# A nanobody against a Paracoccaceae NUDIX protein

The surface this nanobody covers on its target, a NUDIX domain-containing protein from Paracoccaceae, centres on a helix that displays a tryptophan among charged side chains. Beside it, a strand runs into a loop, bringing basic residues to the site.

Target sequence: MPQPDPAIRPRPGAHLQYAALCWRLKAGRVEVLLITSRETGRWLIPRGWPMAGHSPPETARIEAWEEAGVCGTAGSDCIGVYSYAKGRAPESLRLCQVQVYPLAVSRLAKTFPEQHQRRRKWFTPRKAARKVANEGLAALLDRFDPFASPLERATPLETAPPEGHFRISPGTESAHDPL

Starting nanobody: EVQLVESGGGLVQPGGSLRLSCAASGRTFDIDVMAWYRQAPGKGRELVAGIFSDGLTKYADSVKGRFTISRDNAKNTLYLQMNSLRPEDTAVYYCVADGYVSDGDDDDGDLGIGYWGQGTLVTVSS

Numbering is sequential along each chain and follows no antibody scheme. The nanobody's CDR2 lies along the target helix from Glu58 to Glu66, CDR1 and the framework join it around target Trp65, and CDR3 meets the target between Arg107 and Thr111.

All structures here are predictions, and the binding outcomes are computed from them, not measured. Each design is made from, and compared with, the best so far, called the reference.

## The helix face

The first design, D54T, replaces CDR2's Asp54, which forms a salt bridge with target Arg61. The substitution is predicted to diminish binding sharply, and the nanobody can no longer be placed reliably on the target. The likely cost is the charge, since threonine can hydrogen-bond but cannot form an ion pair with arginine.

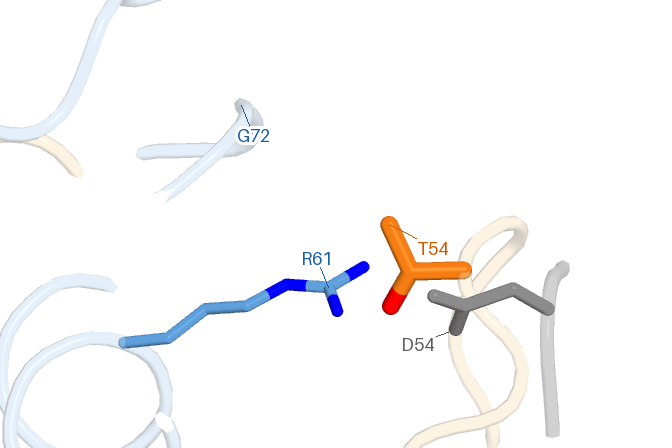
D54T laid onto the reference pose near target Arg61 and Gly72, with the old side chain gray, the new one orange and target residues blue. Only one of the repeated predictions is pictured each time, with dashes for its possible hydrogen bonds; a bond that most other predictions lack is treated as absent in the text.

F52E changes nearby Phe52, whose ring rests against target Arg61 and Trp65. This is expected to hurt badly, and no dependable pose emerges. Glutamate might seem a good partner for arginine, but it probably cannot replace a flat, nonpolar surface against the tryptophan.

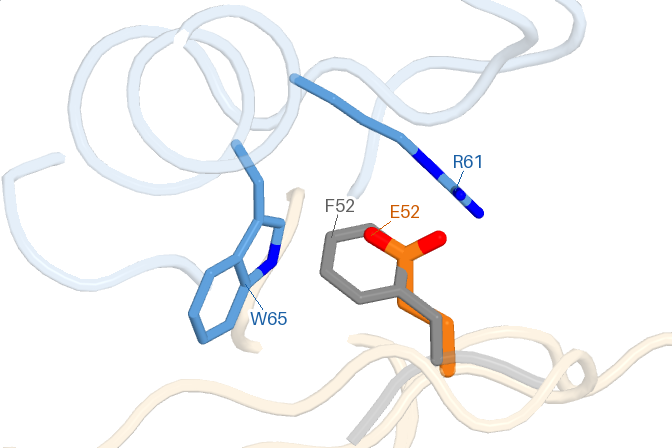
F52E laid onto the reference pose, with target Arg61 and Trp65.

## Trp65 and the neighbouring strand and loop

V33W/G112D alters CDR1's Val33, which sits against target Trp65, and CDR3's Gly112, which grazes target Lys110. Together they are predicted to diminish binding greatly, leaving the complex uncertain. Tryptophan may crowd the space beside Trp65, or aspartate may disturb the CDR3 backbone, but this design cannot separate the two.

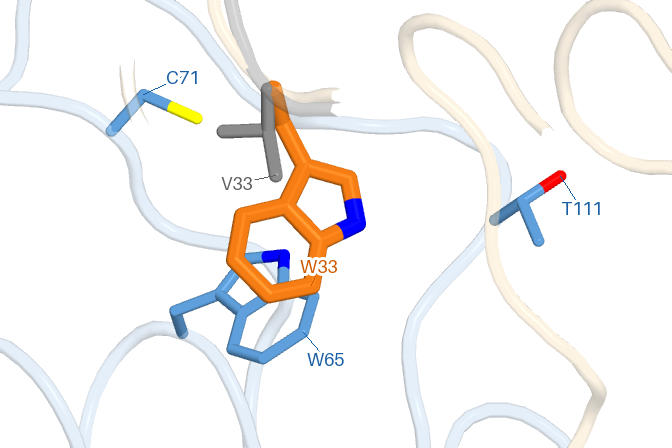
V33W laid onto the reference pose, with target Trp65, Cys71 and Thr111.

D98E/G114D lies wholly in CDR3, where Asp98 contacts target Ala109 and Gly114 brushes target Lys110 and Thr111. The pair is expected to hurt severely. There is no trustworthy pose to show which substitution is responsible, although a nearby lysine is evidently no guarantee that added negative charge will suit.

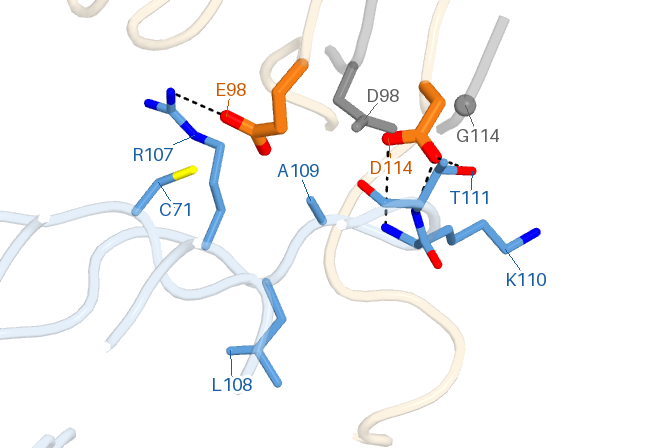
D98E/G114D beside target Cys71 and the stretch from Arg107 to Thr111.

Y100W enlarges the ring of CDR3's Tyr100, which leans on target Arg107. Predicted binding is essentially unchanged, so the substitution is not kept. The tryptophan makes only glancing contact with target Arg107 and Lys110, suggesting that its extra surface finds little to cover.

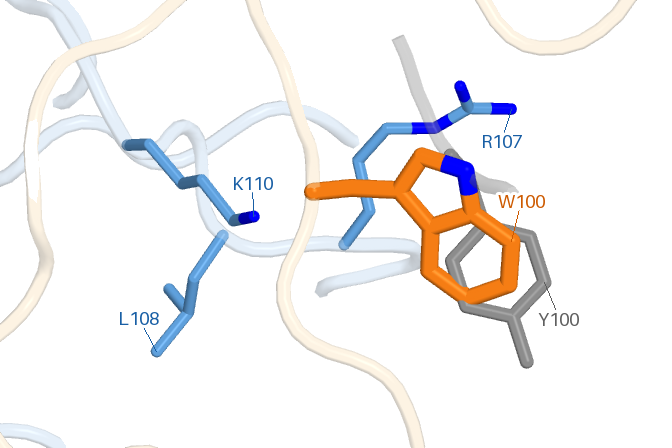
Y100W with target Arg107, Leu108 and Lys110, the reference laid onto the new pose.

D98F changes the binder's Asp98 alone, at its contact with target Ala109. It is predicted to diminish binding steeply, with no well-defined complex. A rigid aromatic ring may be too bulky or too nonpolar for this position.

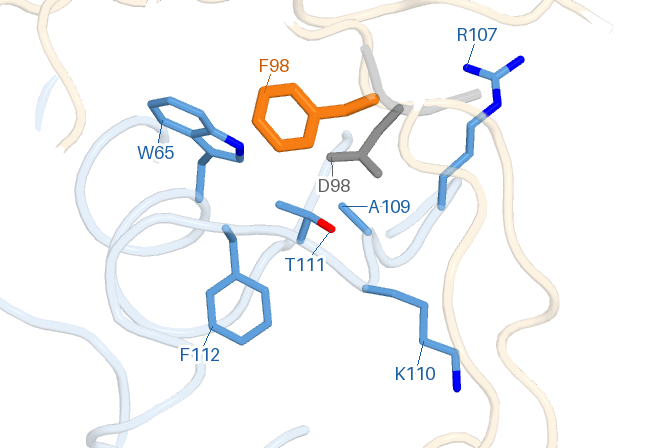
D98F among target Trp65, Arg107 and the stretch from Ala109 to Phe112.

## CDR2 beside Arg61

D54W puts a large aromatic in place of the aspartate that pairs with target Arg61. This is expected to hurt a great deal, and the nanobody's placement becomes unreliable. Tryptophan can stack on arginine, but both it and threonine fail here, which points to a need for the carboxylate.

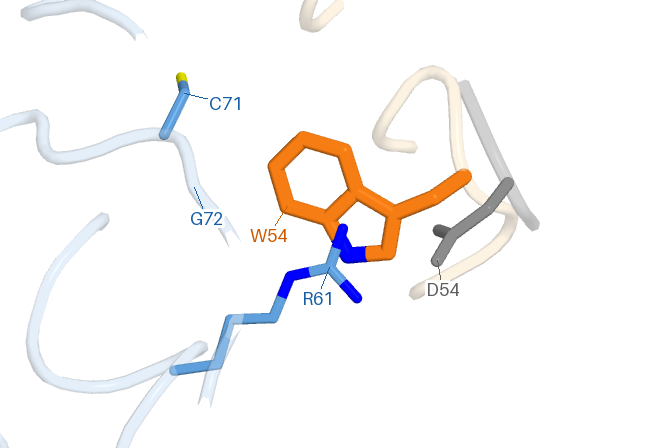
D54W laid onto the reference pose, with target Arg61, Cys71 and Gly72.

F52Y adds a hydroxyl to the binder ring that lies against target Arg61 and Trp65. The change is predicted to diminish binding strongly, and it yields no credible pose. Taken with F52E, this suggests a snug, nonpolar site where a polar group has either no room or no partner.

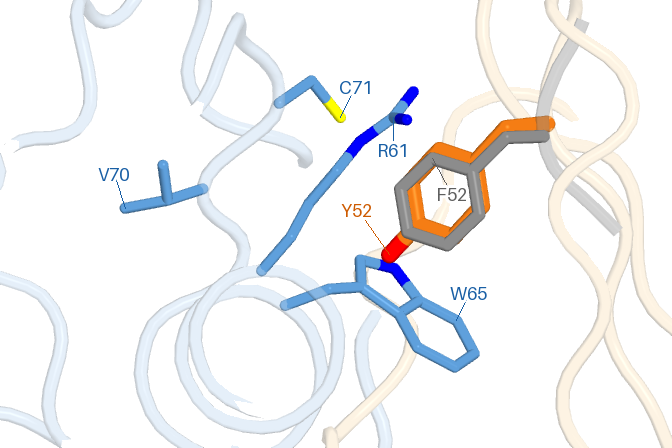
F52Y laid onto the reference pose, with target Arg61, Trp65, Val70 and Cys71.

## CDR3 near the target loop

D110Y/G112Y introduces tyrosines at the binder's Asp110, which has no persistent target contact, and Gly112, which lightly meets target Lys110. The design is expected to hurt heavily, and its binding mode is unresolved. Both designs that replace Gly112 fare poorly, so glycine may matter there, though neither isolates it.

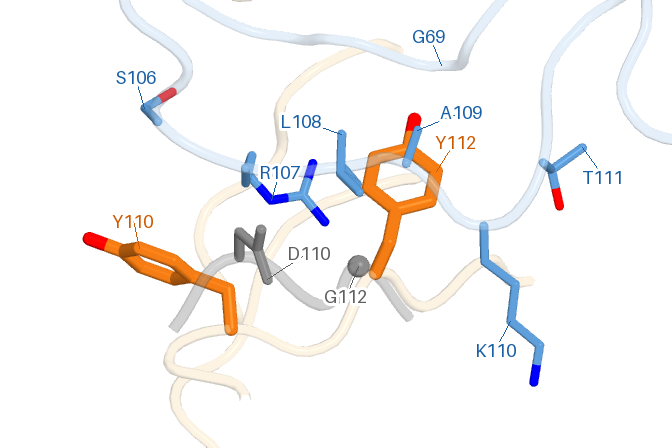
D110Y/G112Y laid onto the reference pose, with target Gly69 and the stretch from Ser106 to Thr111.

## The patch between His54 and Ile62

L56R replaces CDR2's Leu56, which nestles among target His54, Glu58, Arg61 and Ile62. It is predicted to diminish binding drastically, with no settled pose. Arginine could in principle pair with Glu58, but it probably sacrifices nonpolar packing while bringing a like charge close to Arg61.

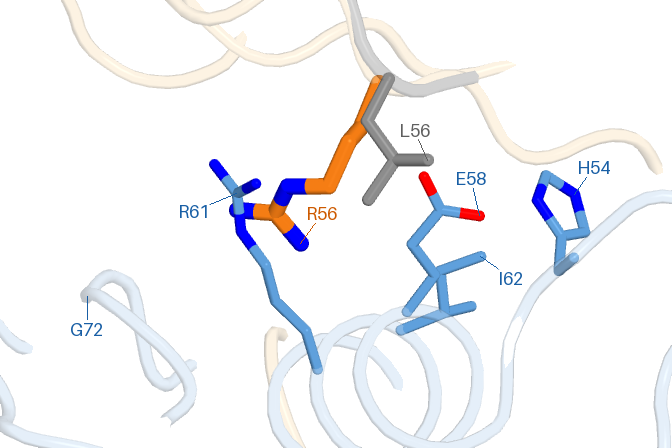
L56R laid onto the reference pose, with target His54, Glu58, Arg61 and Ile62.

L56Y offers the same patch an uncharged aromatic instead of leucine. It is expected to hurt badly too, and again the complex is poorly defined. Charge alone therefore seems insufficient to explain this position, and leucine's compact, branched shape is probably what fits.

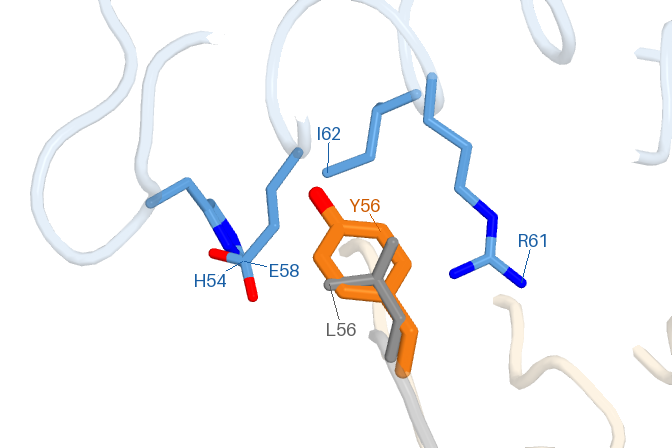
L56Y laid onto the reference pose, with target His54, Glu58, Arg61 and Ile62.

## CDR3 along the target from Arg107 to Trp122

I113D places a carboxylate at the binder's Ile113, which makes no lasting contact with the target. The substitution is predicted to boost binding, and this design becomes the reference. Asp113 only skims target Lys110, Thr111 and Gln115, so direct contacts explain little. An acid may simply suit this polar, basic neighbourhood better than isoleucine does.

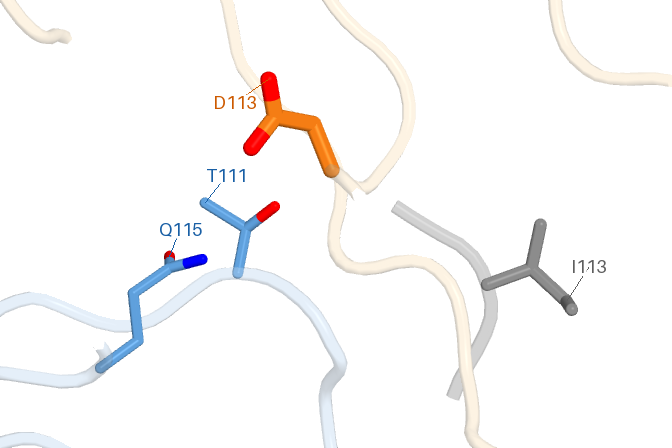
I113D with target Thr111 and Gln115, the previous reference laid onto the new pose.

With Asp113 carried forward, D108L replaces the binder's Asp108, which just reaches target Arg120. This is expected to hurt greatly, and no reliable pose remains. So light a contact hardly accounts for the loss, but the aspartate may supply longer-range attraction or help shape CDR3.

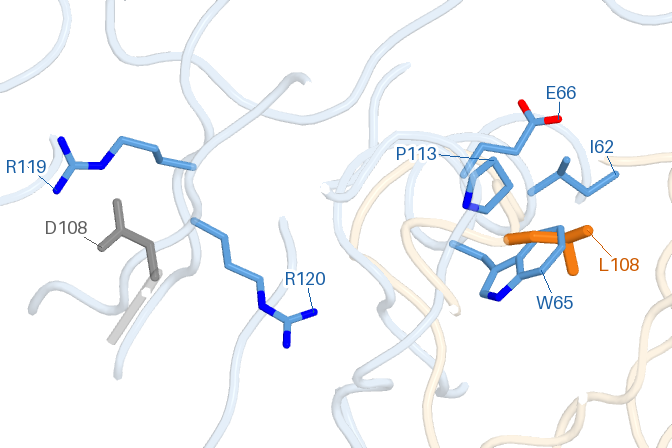
D108L laid onto the reference pose, with target residues including Trp65, Pro113, Arg119 and Arg120.

Y100F removes the hydroxyl from the binder tyrosine resting on target Arg107. The predicted effect is neutral, and the reference keeps its tyrosine. Phenylalanine preserves the Arg107 contact, so the hydroxyl appears dispensable, consistent with the tolerance for tryptophan.

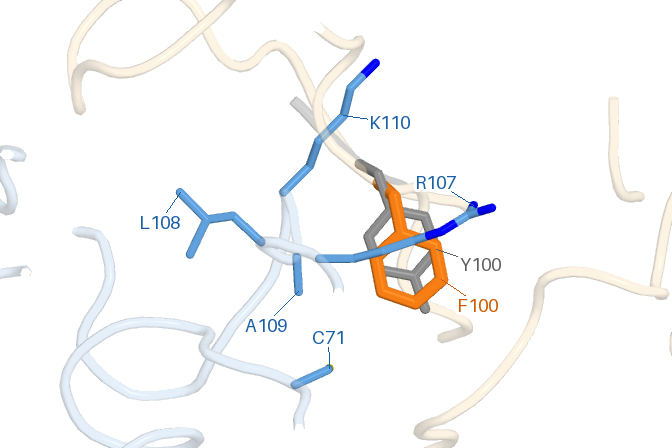
Y100F beside target Cys71 and the stretch from Arg107 to Lys110.

G114S adds a small side chain to the binder's Gly114, whose backbone hydrogen-bonds to target Thr111 in the current reference. It is predicted to diminish binding sharply, leaving the pose in doubt. Glycine may permit a close approach or a backbone turn that other residues cannot, which would also fit the result for D98E/G114D.

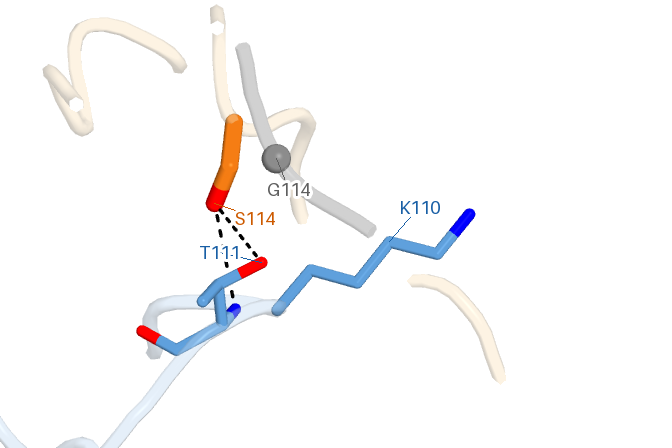
G114S next to target Lys110 and Thr111.

G99D replaces the binder's Gly99, which shares a main-chain hydrogen bond with target Lys110. This is expected to help greatly, and it joins I113D in the reference. Asp99 retains that bond, lies against Lys110 and forms a salt bridge with it, although binder Asp98 loses its packing against target Ala109. The gain plausibly comes from adding a complementary charge where the backbones are already aligned.

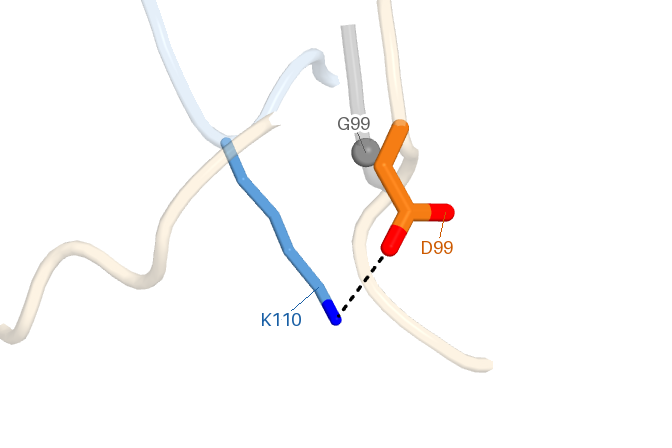
G99D beside target Lys110.

## The His54 and Ala109–Thr111 loops

T57Q/D98Q changes CDR2's Thr57, whose backbone hydrogen-bonds to target His54, and CDR3's Asp98, now only loosely in touch with target Trp65, Cys71, Ala109 and Thr111. The pair is predicted to boost binding, and both substitutions enter the reference. Gln57 keeps the backbone bond, and Gln98 restores packing against Ala109.

Other contacts shift as well. Binder Lys58 gains contact with target Met51, while binder Asp108 hydrogen-bonds through its backbone to target Arg120 and also bonds to the backbone of target Trp122. The Asp99 salt bridge is lost, as is the packing of binder Val96 and Trp116 against target Thr111. A flexible, neutral amide at position 98 may let CDR3 settle where phenylalanine could not, but neither substitution can be credited alone.

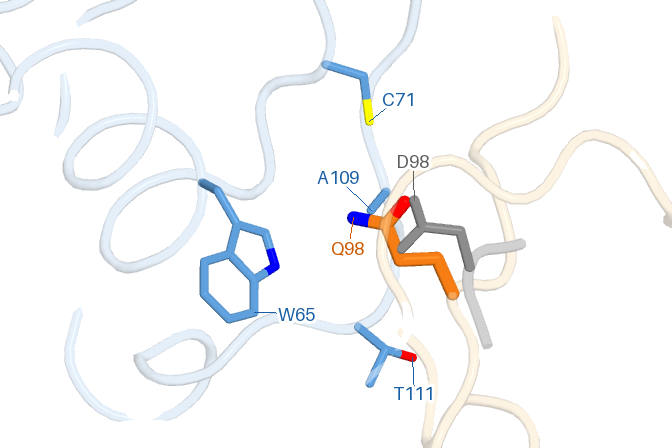
D98Q among target Trp65, Cys71, Ala109 and Thr111.

G114L puts a branched, nonpolar side chain on the binder glycine whose backbone still bonds to target Thr111. It is expected to hurt severely, and no convincing complex results. Leucine now fails alongside serine, strengthening the inference that this position works best without a side chain.

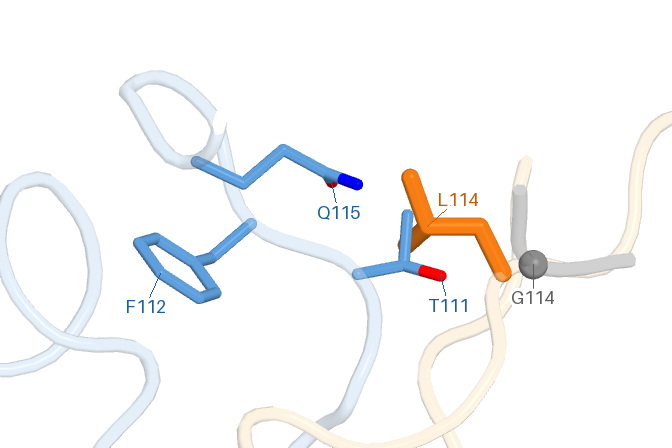
G114L laid onto the reference pose, with target Thr111, Phe112 and Gln115.

## The whole interface

The best design overall carries T57Q/D98Q/G99D/I113D, a combination predicted to boost binding greatly over the start.

Final nanobody: EVQLVESGGGLVQPGGSLRLSCAASGRTFDIDVMAWYRQAPGKGRELVAGIFSDGLQKYADSVKGRFTISRDNAKNTLYLQMNSLRPEDTAVYYCVAQDYVSDGDDDDGDLGDGYWGQGTLVTVSS

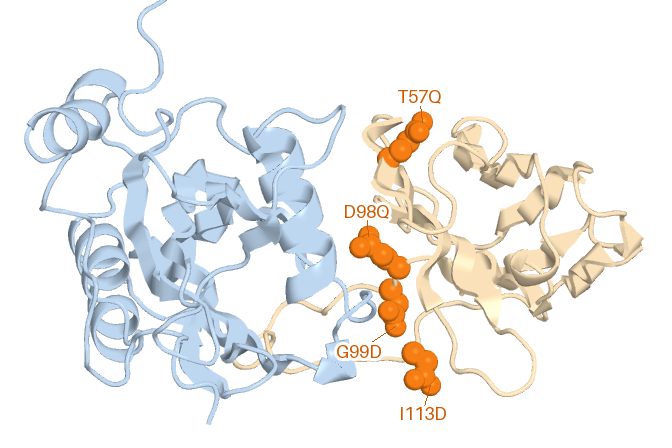
The whole final complex, with the target pale blue, the binder pale orange and the side chains that differ from the start as orange spheres.

This interface is confidently modelled. On the helix, the predictions favor close-fitting nonpolar side chains: binder Val33, Leu47 and Phe52 around target Trp65, and binder Leu56 against target Ile62 and its neighbours. Complementary charges flank them, with binder Asp32 and Asp54 pairing with target Arg61, and binder Lys58 with target Glu66.

Along the adjoining strands and loop, they favor backbone pairing supported by acidic side chains. Binder Asp99 and Gly112 bond to the main chain of target Lys110, and binder Val101 to that of target Leu108. Binder Asp30 and Asp110 form salt bridges with target Arg107 and Lys110 respectively, while binder Asp108 lies along target Arg120 to Trp122.

For the binder, then, the predictions favor aspartate at 54, 99, 108 and 113, phenylalanine at 52, leucine at 56, glycine at 114 and possibly 112, and glutamines at 57 and 98 as a pair. Any of the three aromatics serves at 100. They argue against polar groups at 52, larger residues at 56, a bulky ring at 98, removing the acid at 54 or 108, and adding a side chain at 114.